Tuning a minibinder against a protein E-like domain

The target is a surface-adhesin protein E-like domain-containing protein from Enterobacterales, possibly just one domain of it.

Target sequence: MKPLLMIIAIALVTGCAPQTQKVENKPPHMAKLVDNKELTTYLSFESLSLYNGNPHLRQFYLINNYKQPSVISKDKGITIRSSHAINVVNCERLERAIFDRVYFSETFGKGKVIAKRESIGQWESFPENSIAGIIREMVCKIPAEKLKNLSLKNDQQPLID

Starting minibinder, 63 residues: DEDEELLDGMSAENLEKFKKNLAEFINGPEFVEAVDKLGLTPEEKAALYRFGEHVRKKFFLNQ

In silico complex, binder last:
Amino acid sequence: MKPLLMIIAIALVTGCAPQTQKVENKPPHMAKLVDNKELTTYLSFESLSLYNGNPHLRQFYLINNYKQPSVISKDKGITIRSSHAINVVNCERLERAIFDRVYFSETFGKGKVIAKRESIGQWESFPENSIAGIIREMVCKIPAEKLKNLSLKNDQQPLID
Amino acid sequence: DEDEELLDGMSAENLEKFKKNLAEFINGPEFVEAVDKLGLTPEEKAALYRFGEHVRKKFFLNQ
């Protein structure tokens, strides 16, 4: 008798290698902002909230999915596939701050926290006719009283320091 | 930070791609769903949808 079924099952297991890109399902309510050769950037509407309860400040994650994963440690299996940072825009002035970047092993800020770049954000001006300017206009049209005051800080210990 | 160059960019090509992506999202079901969760009044929702139409219209006019 020929064990044909076992051969087919083995072949299916070995057929995955050429497919390359590991892209998980996109979480809901994420707007794709940029898609270039290096990365795809998303704005997470789920994260959109007041920064420190301030009615003039909007915070949100921007999430970068990298098209070329960074292999940090091959023998430990540590690879970076995405990051997010906290973005804050001021609805009264053309200013923003970007801080607390967190790097993840999977796309869309999923998997293990690999590394962090914690920082104190600085207010920096930006051109009104820019990607940042258009994002600010959109998020500032939402009344402050309709937004929650969330904490976006990631408290997980990173695998590397 | 790596987002600064991207977000402050004024390249016509990058702005056009961004406006296209944003217009597609604002006209899609995910944006409607996200907006509905906020409990906005009809007037507040209309302001957001007018912004979405403004982005779409500017995308195709001459830039």

The site spans strands, loops and helices. The binder's acidic N-terminus lies by the target's R96 and R101, its second helix covers the target's L33, I131 and I134, its third sits by the target's H29, and its fourth follows the target from E137 to K146.

Every structure here, and every gain or loss in binding, is computed rather than measured. Each candidate adds mutations to the incumbent, the best design so far, and they carry forward only if it wins.

Candidate 1 makes E2L, L22V and L48M. Binder E2 hydrogen-bonds to target N64 and Y66 and pairs with R101, while the leucines touch target M138, K141 and I142. Beneficial, detrimental or neutral?

Prediction: Strongly detrimental. No reliable binding arrangement emerges, so contacts cannot tell us why.

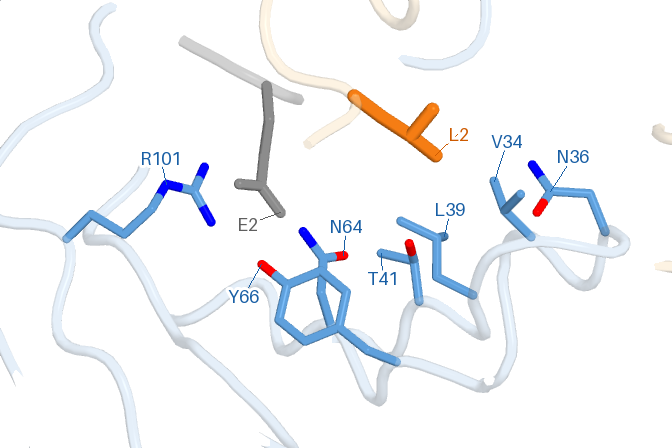
E2L near target N64, Y66 and R101, with the old side chain gray, the new one orange and target residues blue. In every panel, a dashed line is a polar contact in that particular model; a bond that most other predictions lack is treated as absent in the text.

Candidate 2 makes L7E, F18L and E30D. Binder L7 touches target L62, F18 nestles among target L33, I131, I134 and I135, and E30 pairs with target K26. Good idea or bad idea for binding?

Prediction: Bad idea; binding drops sharply. E7 finds target R96, but the position's backbone bonds to target I131 and A132 disappear. L18 covers less surface and D30 misses target K26. These losses probably outweigh the new salt bridge.

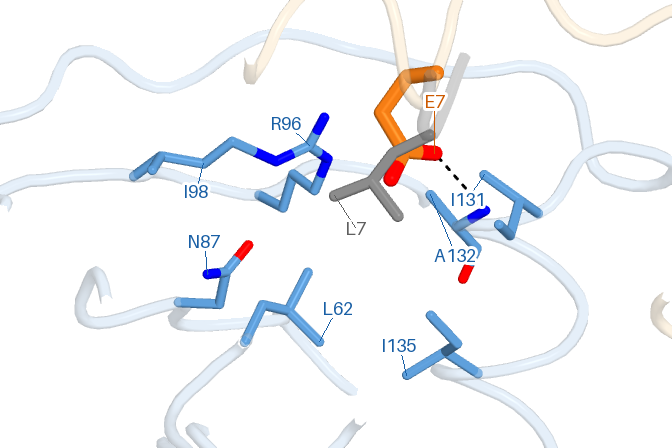
L7E with target L62, R96, I131 and A132.

Candidate 3 makes D8E, F18L and F51I. Binder D8 pairs with target R96, F18 fills its hydrophobic patch, and F51 rests on target E137, M138 and K141. Does it bind more or less avidly?

Prediction: Far less avidly, it seems. The binder shifts, E8 loses the salt bridge, and L18 and I51 keep only target I134 and K141, respectively. Smaller side chains may be unable to replace the broad rings.

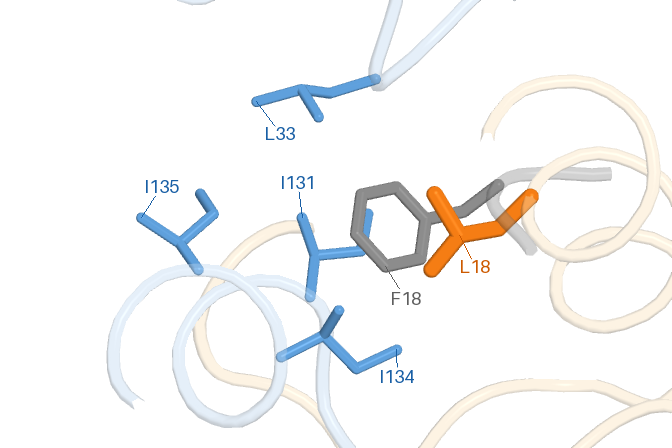
F18L with target L33, I131, I134 and I135.

Candidate 4 makes E30S, F31M and F51Y. In the third helix, E30 holds target K26, H29 and M30, and F31 touches target F45; F51 lies against target M138. Does it outperform the incumbent?

Prediction: No, it underperforms badly. Y51 hydrogen-bonds to target E137 but leaves M138, while S30 and M31 contribute little contact. A loosened third helix may be responsible.

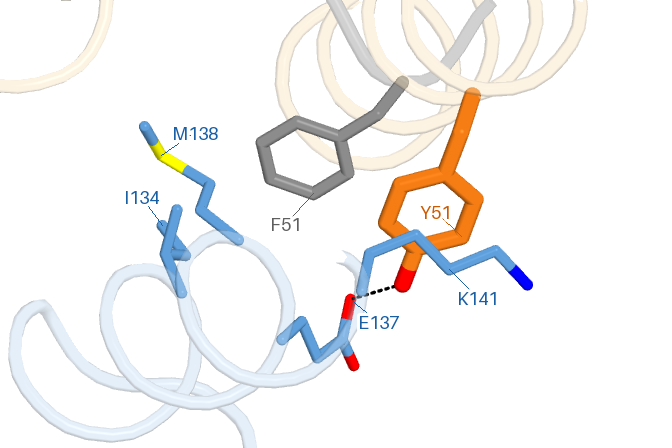
F51Y with target E137, M138 and K141.

Candidate 5 makes D8E, G39N and L48A. Binder D8 meets target R96, G39's loop backbone bonds to target K146, and L48 touches target K141 and I142. Is this a stronger binder?

Prediction: No, much weaker. N39 keeps the backbone bond, but E8 lets go of target R96, and A48 seems too short to reach the surface.

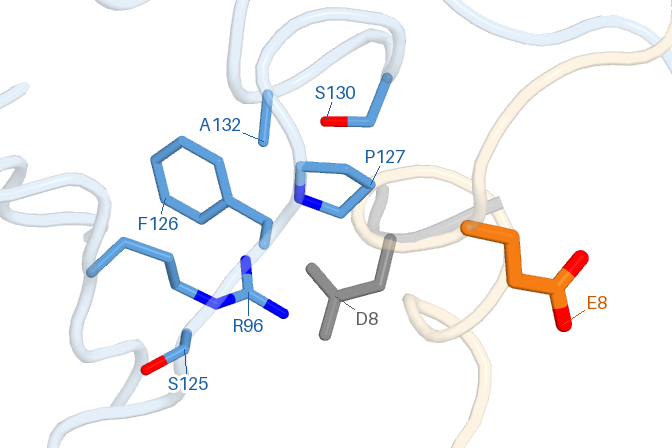
D8E with target R96, P127 and S130.

Candidate 6 makes K19R, E30K and F31Y. The original residues contact target I134, K26 and F45, respectively. Does this sacrifice binding strength?

Prediction: Yes, a great deal. The model cannot place the binder with confidence. Putting a lysine beside target K26 could turn attraction into repulsion, though no contacts confirm this.

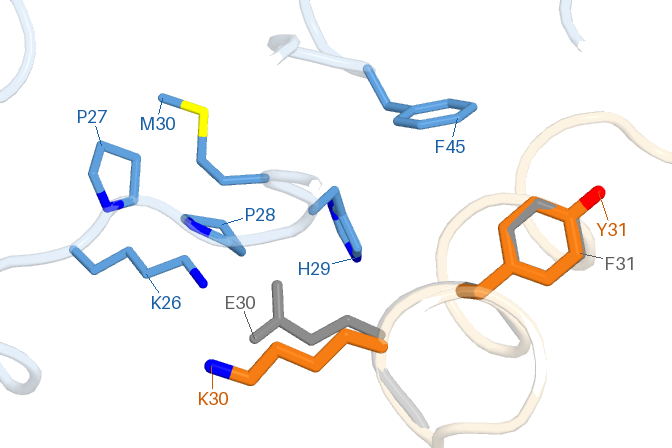
E30K and F31Y with target K26, H29 and F45.

Candidate 7 makes D8E, F31Y and K37F. Binder D8 and K37 form salt bridges with target R96 and E46, and F31 touches target F45. Which label fits: beneficial, detrimental or neutral?

Prediction: Strongly detrimental. E8 keeps its bridge this time. However, Y31 loses steady contact, F37 trades a charge pair for packing, and binder L15 leaves target S130 and I131. Any of these could contribute.

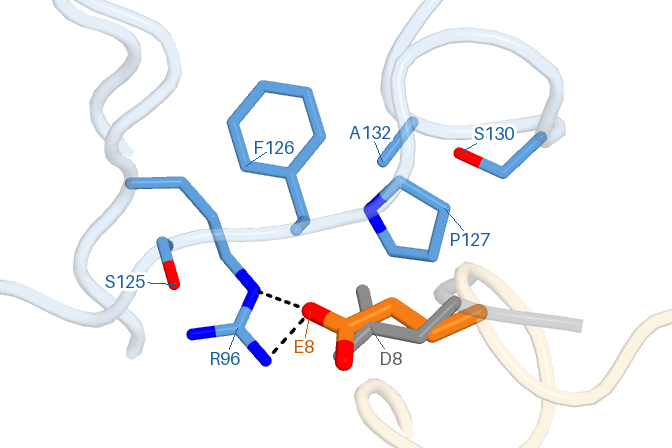
D8E with target R96 and F126.

Candidate 8 makes D1I, L7I and F18L. Binder D1 pairs with target R101, L7 bonds backbone to backbone with target I131 and A132, and F18 reaches target I135. Good or bad for binding?

Prediction: Bad; binding falls steeply. I1 has no stable partner, L18 falls short of target I135, and I7 moves toward target F126 as binder L6 takes over the backbone bonds. Isoleucine's branching close to the backbone may fit poorly here.

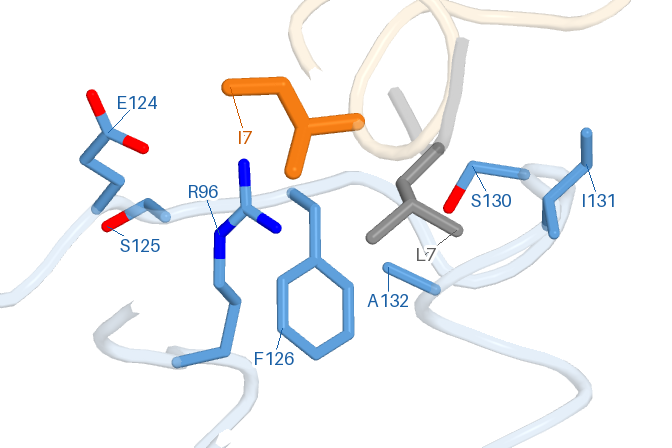
L7I with target R96, E124 and F126.

Candidate 9 makes D8E, L48A and F51I. Binder D8 pairs with target R96, while L48 and F51 seat the fourth helix around target K141. Is binding more or less avid?

Prediction: Much less avid, apparently. The binder repositions, E8 only grazes the target, A48 loses contact and I51 retains just target M138. The fourth helix probably needs more bulk.

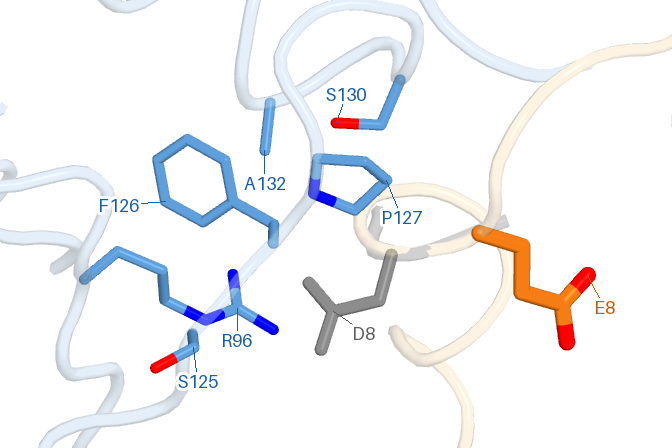
D8E beside target R96, P127 and S130.

Candidate 10 makes E4R, E30L and E44R. Binder E4 and E44 sit near like charges, target E124 and E145, while E30 and E44 pair with target K26 and K146. Does it outperform the incumbent?

Prediction: No, it falls far short. R4 pairs with target E124 but sits near the positive R96, and both bridges to target lysines vanish. Relieving repulsion seems to cost more than it returns.

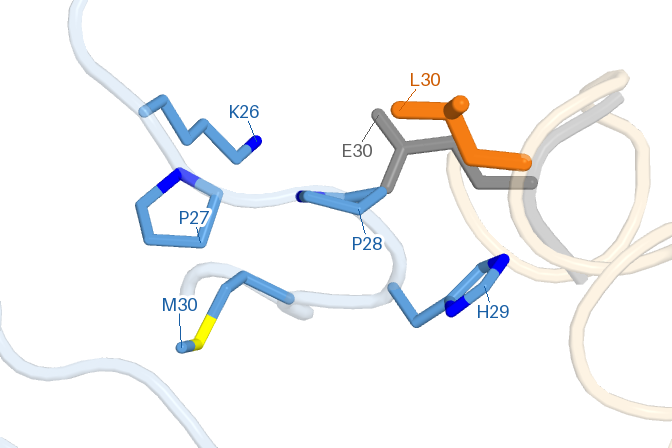
E30L with target K26, H29 and M30.

Candidate 11 makes E2N, N14F and G39D. Binder E2 engages target N64, Y66 and R101, N14 brushes target I131, and G39 bonds to target K146. Is it stronger than the incumbent?

Prediction: No, far weaker, so the starting design stays. F14 gains packing against target V34 and I131, and D39 keeps the backbone bond. But N2 and binder D1 both disengage, suggesting the added packing cannot replace the N-terminal network.

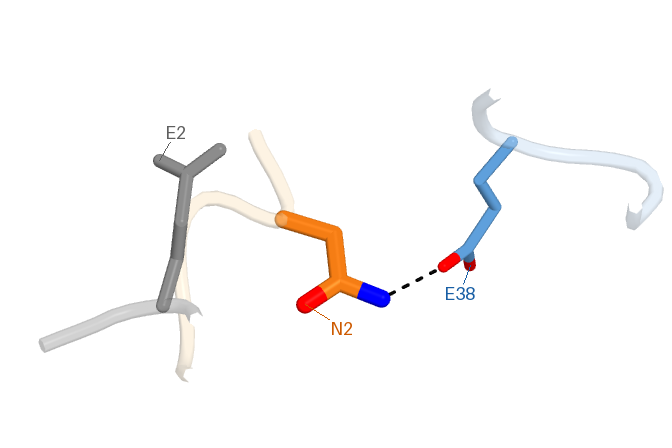
E2N near target E38, with the old binder laid onto the new pose.

Candidate 12 makes K19I, A47V and H54K. Binder K19 touches target I134; in the fourth helix, A47 skims target K141 and H54 has no regular partner. Does this sacrifice binding strength?

Prediction: No, strength improves, and this becomes the incumbent. V47 settles against target K141, K54 forms a salt bridge with target E137, and I19 hardly meets the target. A better-anchored fourth helix is the likely reason, though no mutation is tested alone.

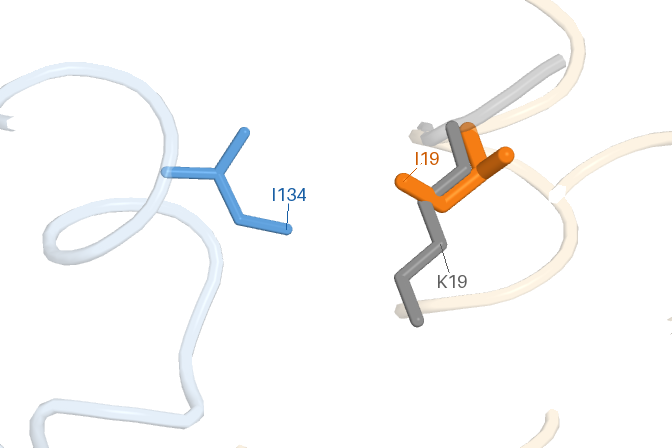
K19I with target I134.

Candidate 13 adds L15M, K37Y and L40F to this new incumbent. Binder L15 touches target S130 and I131, K37 pairs with target E46, and L40 rests on target K146. Beneficial, detrimental or neutral?

Prediction: Detrimental. All the replacements touch more of the target, yet the bridge to target E46 goes, and binder F25 and E30 lose target H29. Y37 now leans on that histidine and may displace them.

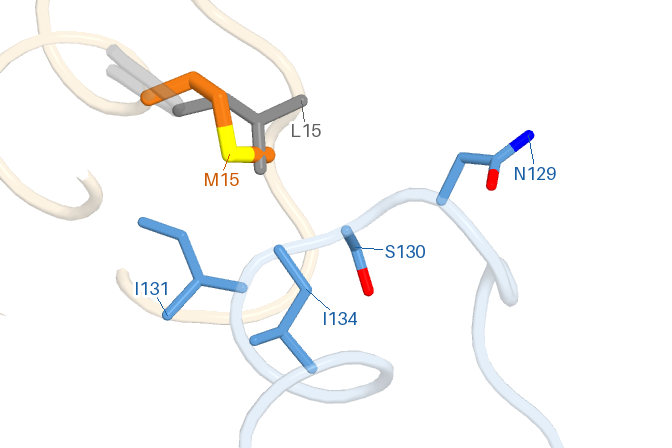
L15M with target S130, I131 and I134.

Candidate 14 makes D8I, F18Y and E30V. Binder D8 and E30 pair with target R96 and K26, and F18 occupies the patch around target I131. Good idea or bad idea?

Prediction: Bad idea; binding drops. I8 and V30 offer packing without salt bridges, and Y18 leaves the patch for target V34. Its hydroxyl may be unwelcome among hydrophobic side chains.

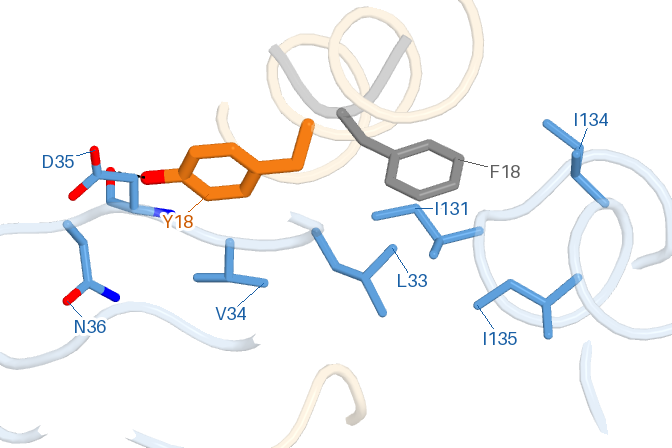
F18Y with target L33, V34, I131 and I134.

Candidate 15 makes E2R, L15M and L40W. Binder E2 pairs with target R101, while the leucines contact target S130, I131 and K146. Does it bind more or less avidly?

Prediction: Far less avidly, it seems. M15 and W40 broaden their packing, but R2 finds no lasting contact and binder D1 loses target R101. A positive charge plausibly disrupts the acidic cluster around that arginine.

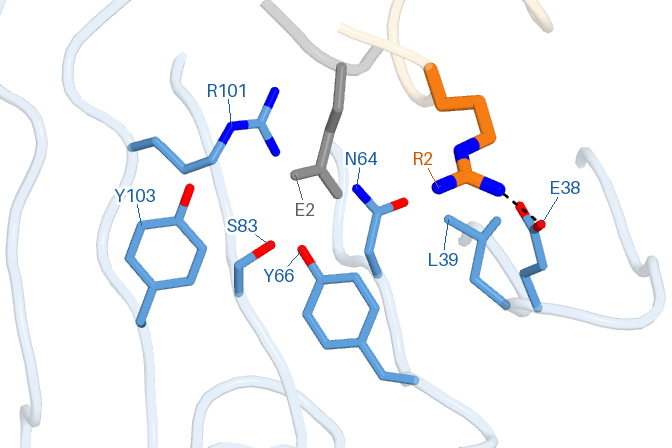
E2R with target N64, Y66 and R101.

Candidate 16 makes L6I, D8F and F18A. In the incumbent, L6 touches target L39, D8 pairs with target R96, and F18 spans the hydrophobic patch. Does the candidate outperform it?

Prediction: No, it underperforms. I6 meets target T41 and F8 lies against target R96, F126 and A132. However, A18 keeps only target I131 and binder L7 loses its backbone bonds, probably outweighing the new packing.

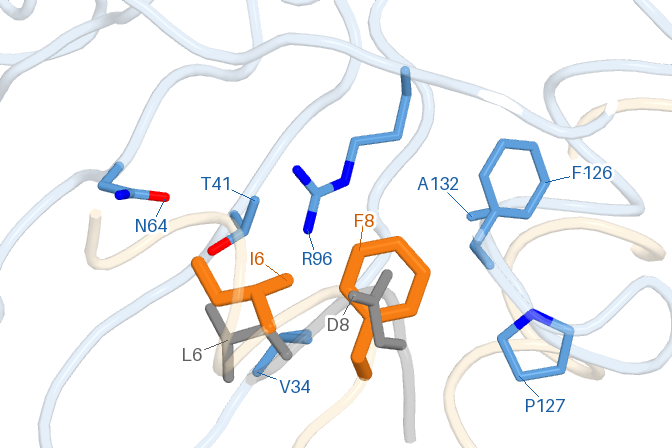
D8F and L6I with target T41, R96, F126 and A132.

Candidate 17 makes F18L, L48A and F51I. Binder F18 covers target L33 and nearby isoleucines, while L48 and F51 together cover target M138, K141 and I142. Is this a stronger binder?

Prediction: No, much weaker. There is no trustworthy complex to inspect, but shrinking these hydrophobic side chains together probably removes too much packing.

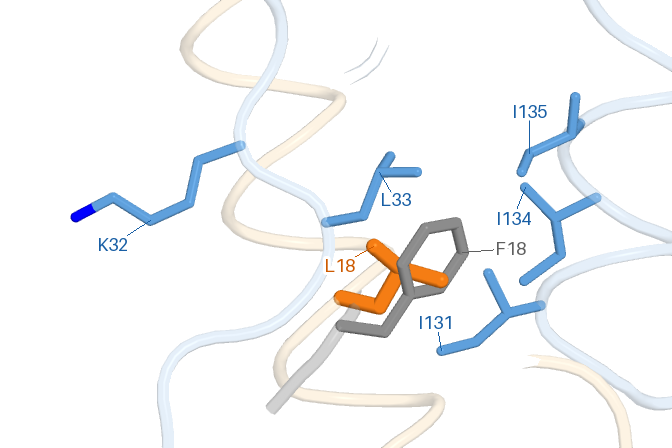
F18L among target L33, I131, I134 and I135.

Candidate 18 makes L6M, N21F and E44D. Binder L6 touches target L39, N21 hydrogen-bonds to the backbone of target L33, and E44 pairs with target K146. Is binding strength sacrificed?

Prediction: Yes, heavily. The binder's placement is uncertain, leaving the cause open, although phenylalanine cannot supply asparagine's side-chain hydrogen bond.

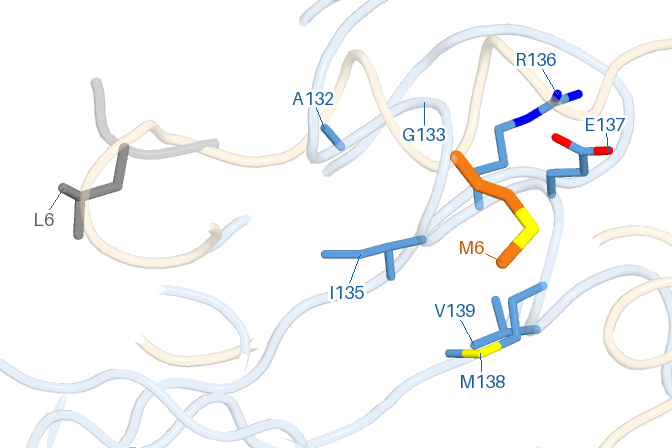
L6M near target A132, I135 and R136, with the variant laid onto the earlier design's pose.

Candidate 19 makes E4D, D8N and G9S. Binder E4 sits near the like-charged target E124, D8 pairs with target R96, and G9, in the following loop, grazes target S130 and I131. Beneficial, detrimental or neutral?

Prediction: Beneficial, and this becomes the incumbent. D4 takes over the salt bridge to target R96, though it remains near E124. N8 hydrogen-bonds to the same arginine, and S9 adds a backbone bond with target I131. The gain may come from this network as a whole.

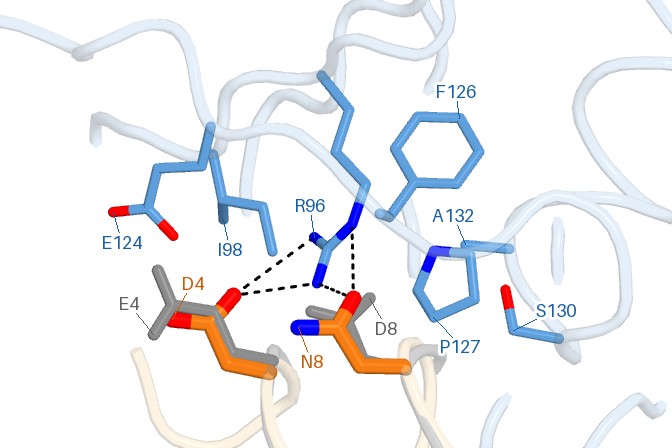
D8N and E4D with target R96 and E124.

Candidate 19 is the best design overall, with far better predicted binding than the start and a confidently modelled interface. It carries E4D, D8N, G9S, K19I, A47V and H54K.

Final sequence: DEDDELLNSMSAENLEKFIKNLAEFINGPEFVEAVDKLGLTPEEKAVLYRFGEKVRKKFFLNQ

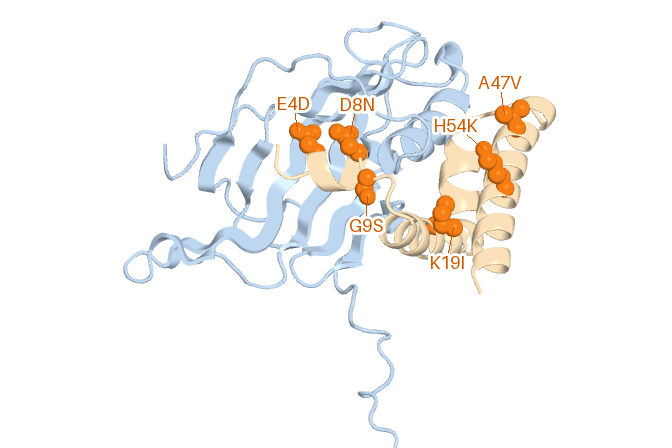
The final complex, with the target pale blue, the binder pale orange and side chains that differ from the start as orange spheres.

So what does this target want? Mutations always arrive in groups here, so preferences at single positions are inferences. The predictions favor an acidic N-terminus, with binder D1, E2 and D3 around target R101. Target R96 suits an acidic partner too, but that can come from binder position 4, with a neutral hydrogen bonder at 8. Nearby, binder L7 and S9 hold the target backbone around I131.

In the middle, the predictions favor phenylalanine at binder position 18, against target L33, I131, I134 and I135. Along the fourth helix they favor hydrophobic V47, L48 and F51 around target K141, with a positive K54 facing target E137. Complementary charges line the edges, where binder E30, K37 and E44 meet target K26, E46 and K146.

The predictions disfavor candidates that shrink the large hydrophobic side chains, remove the acids at binder positions 1 and 2, or replace binder E30. Extra bulk is no dependable remedy: candidates that add packing while giving up salt bridges repeatedly show weaker predicted binding.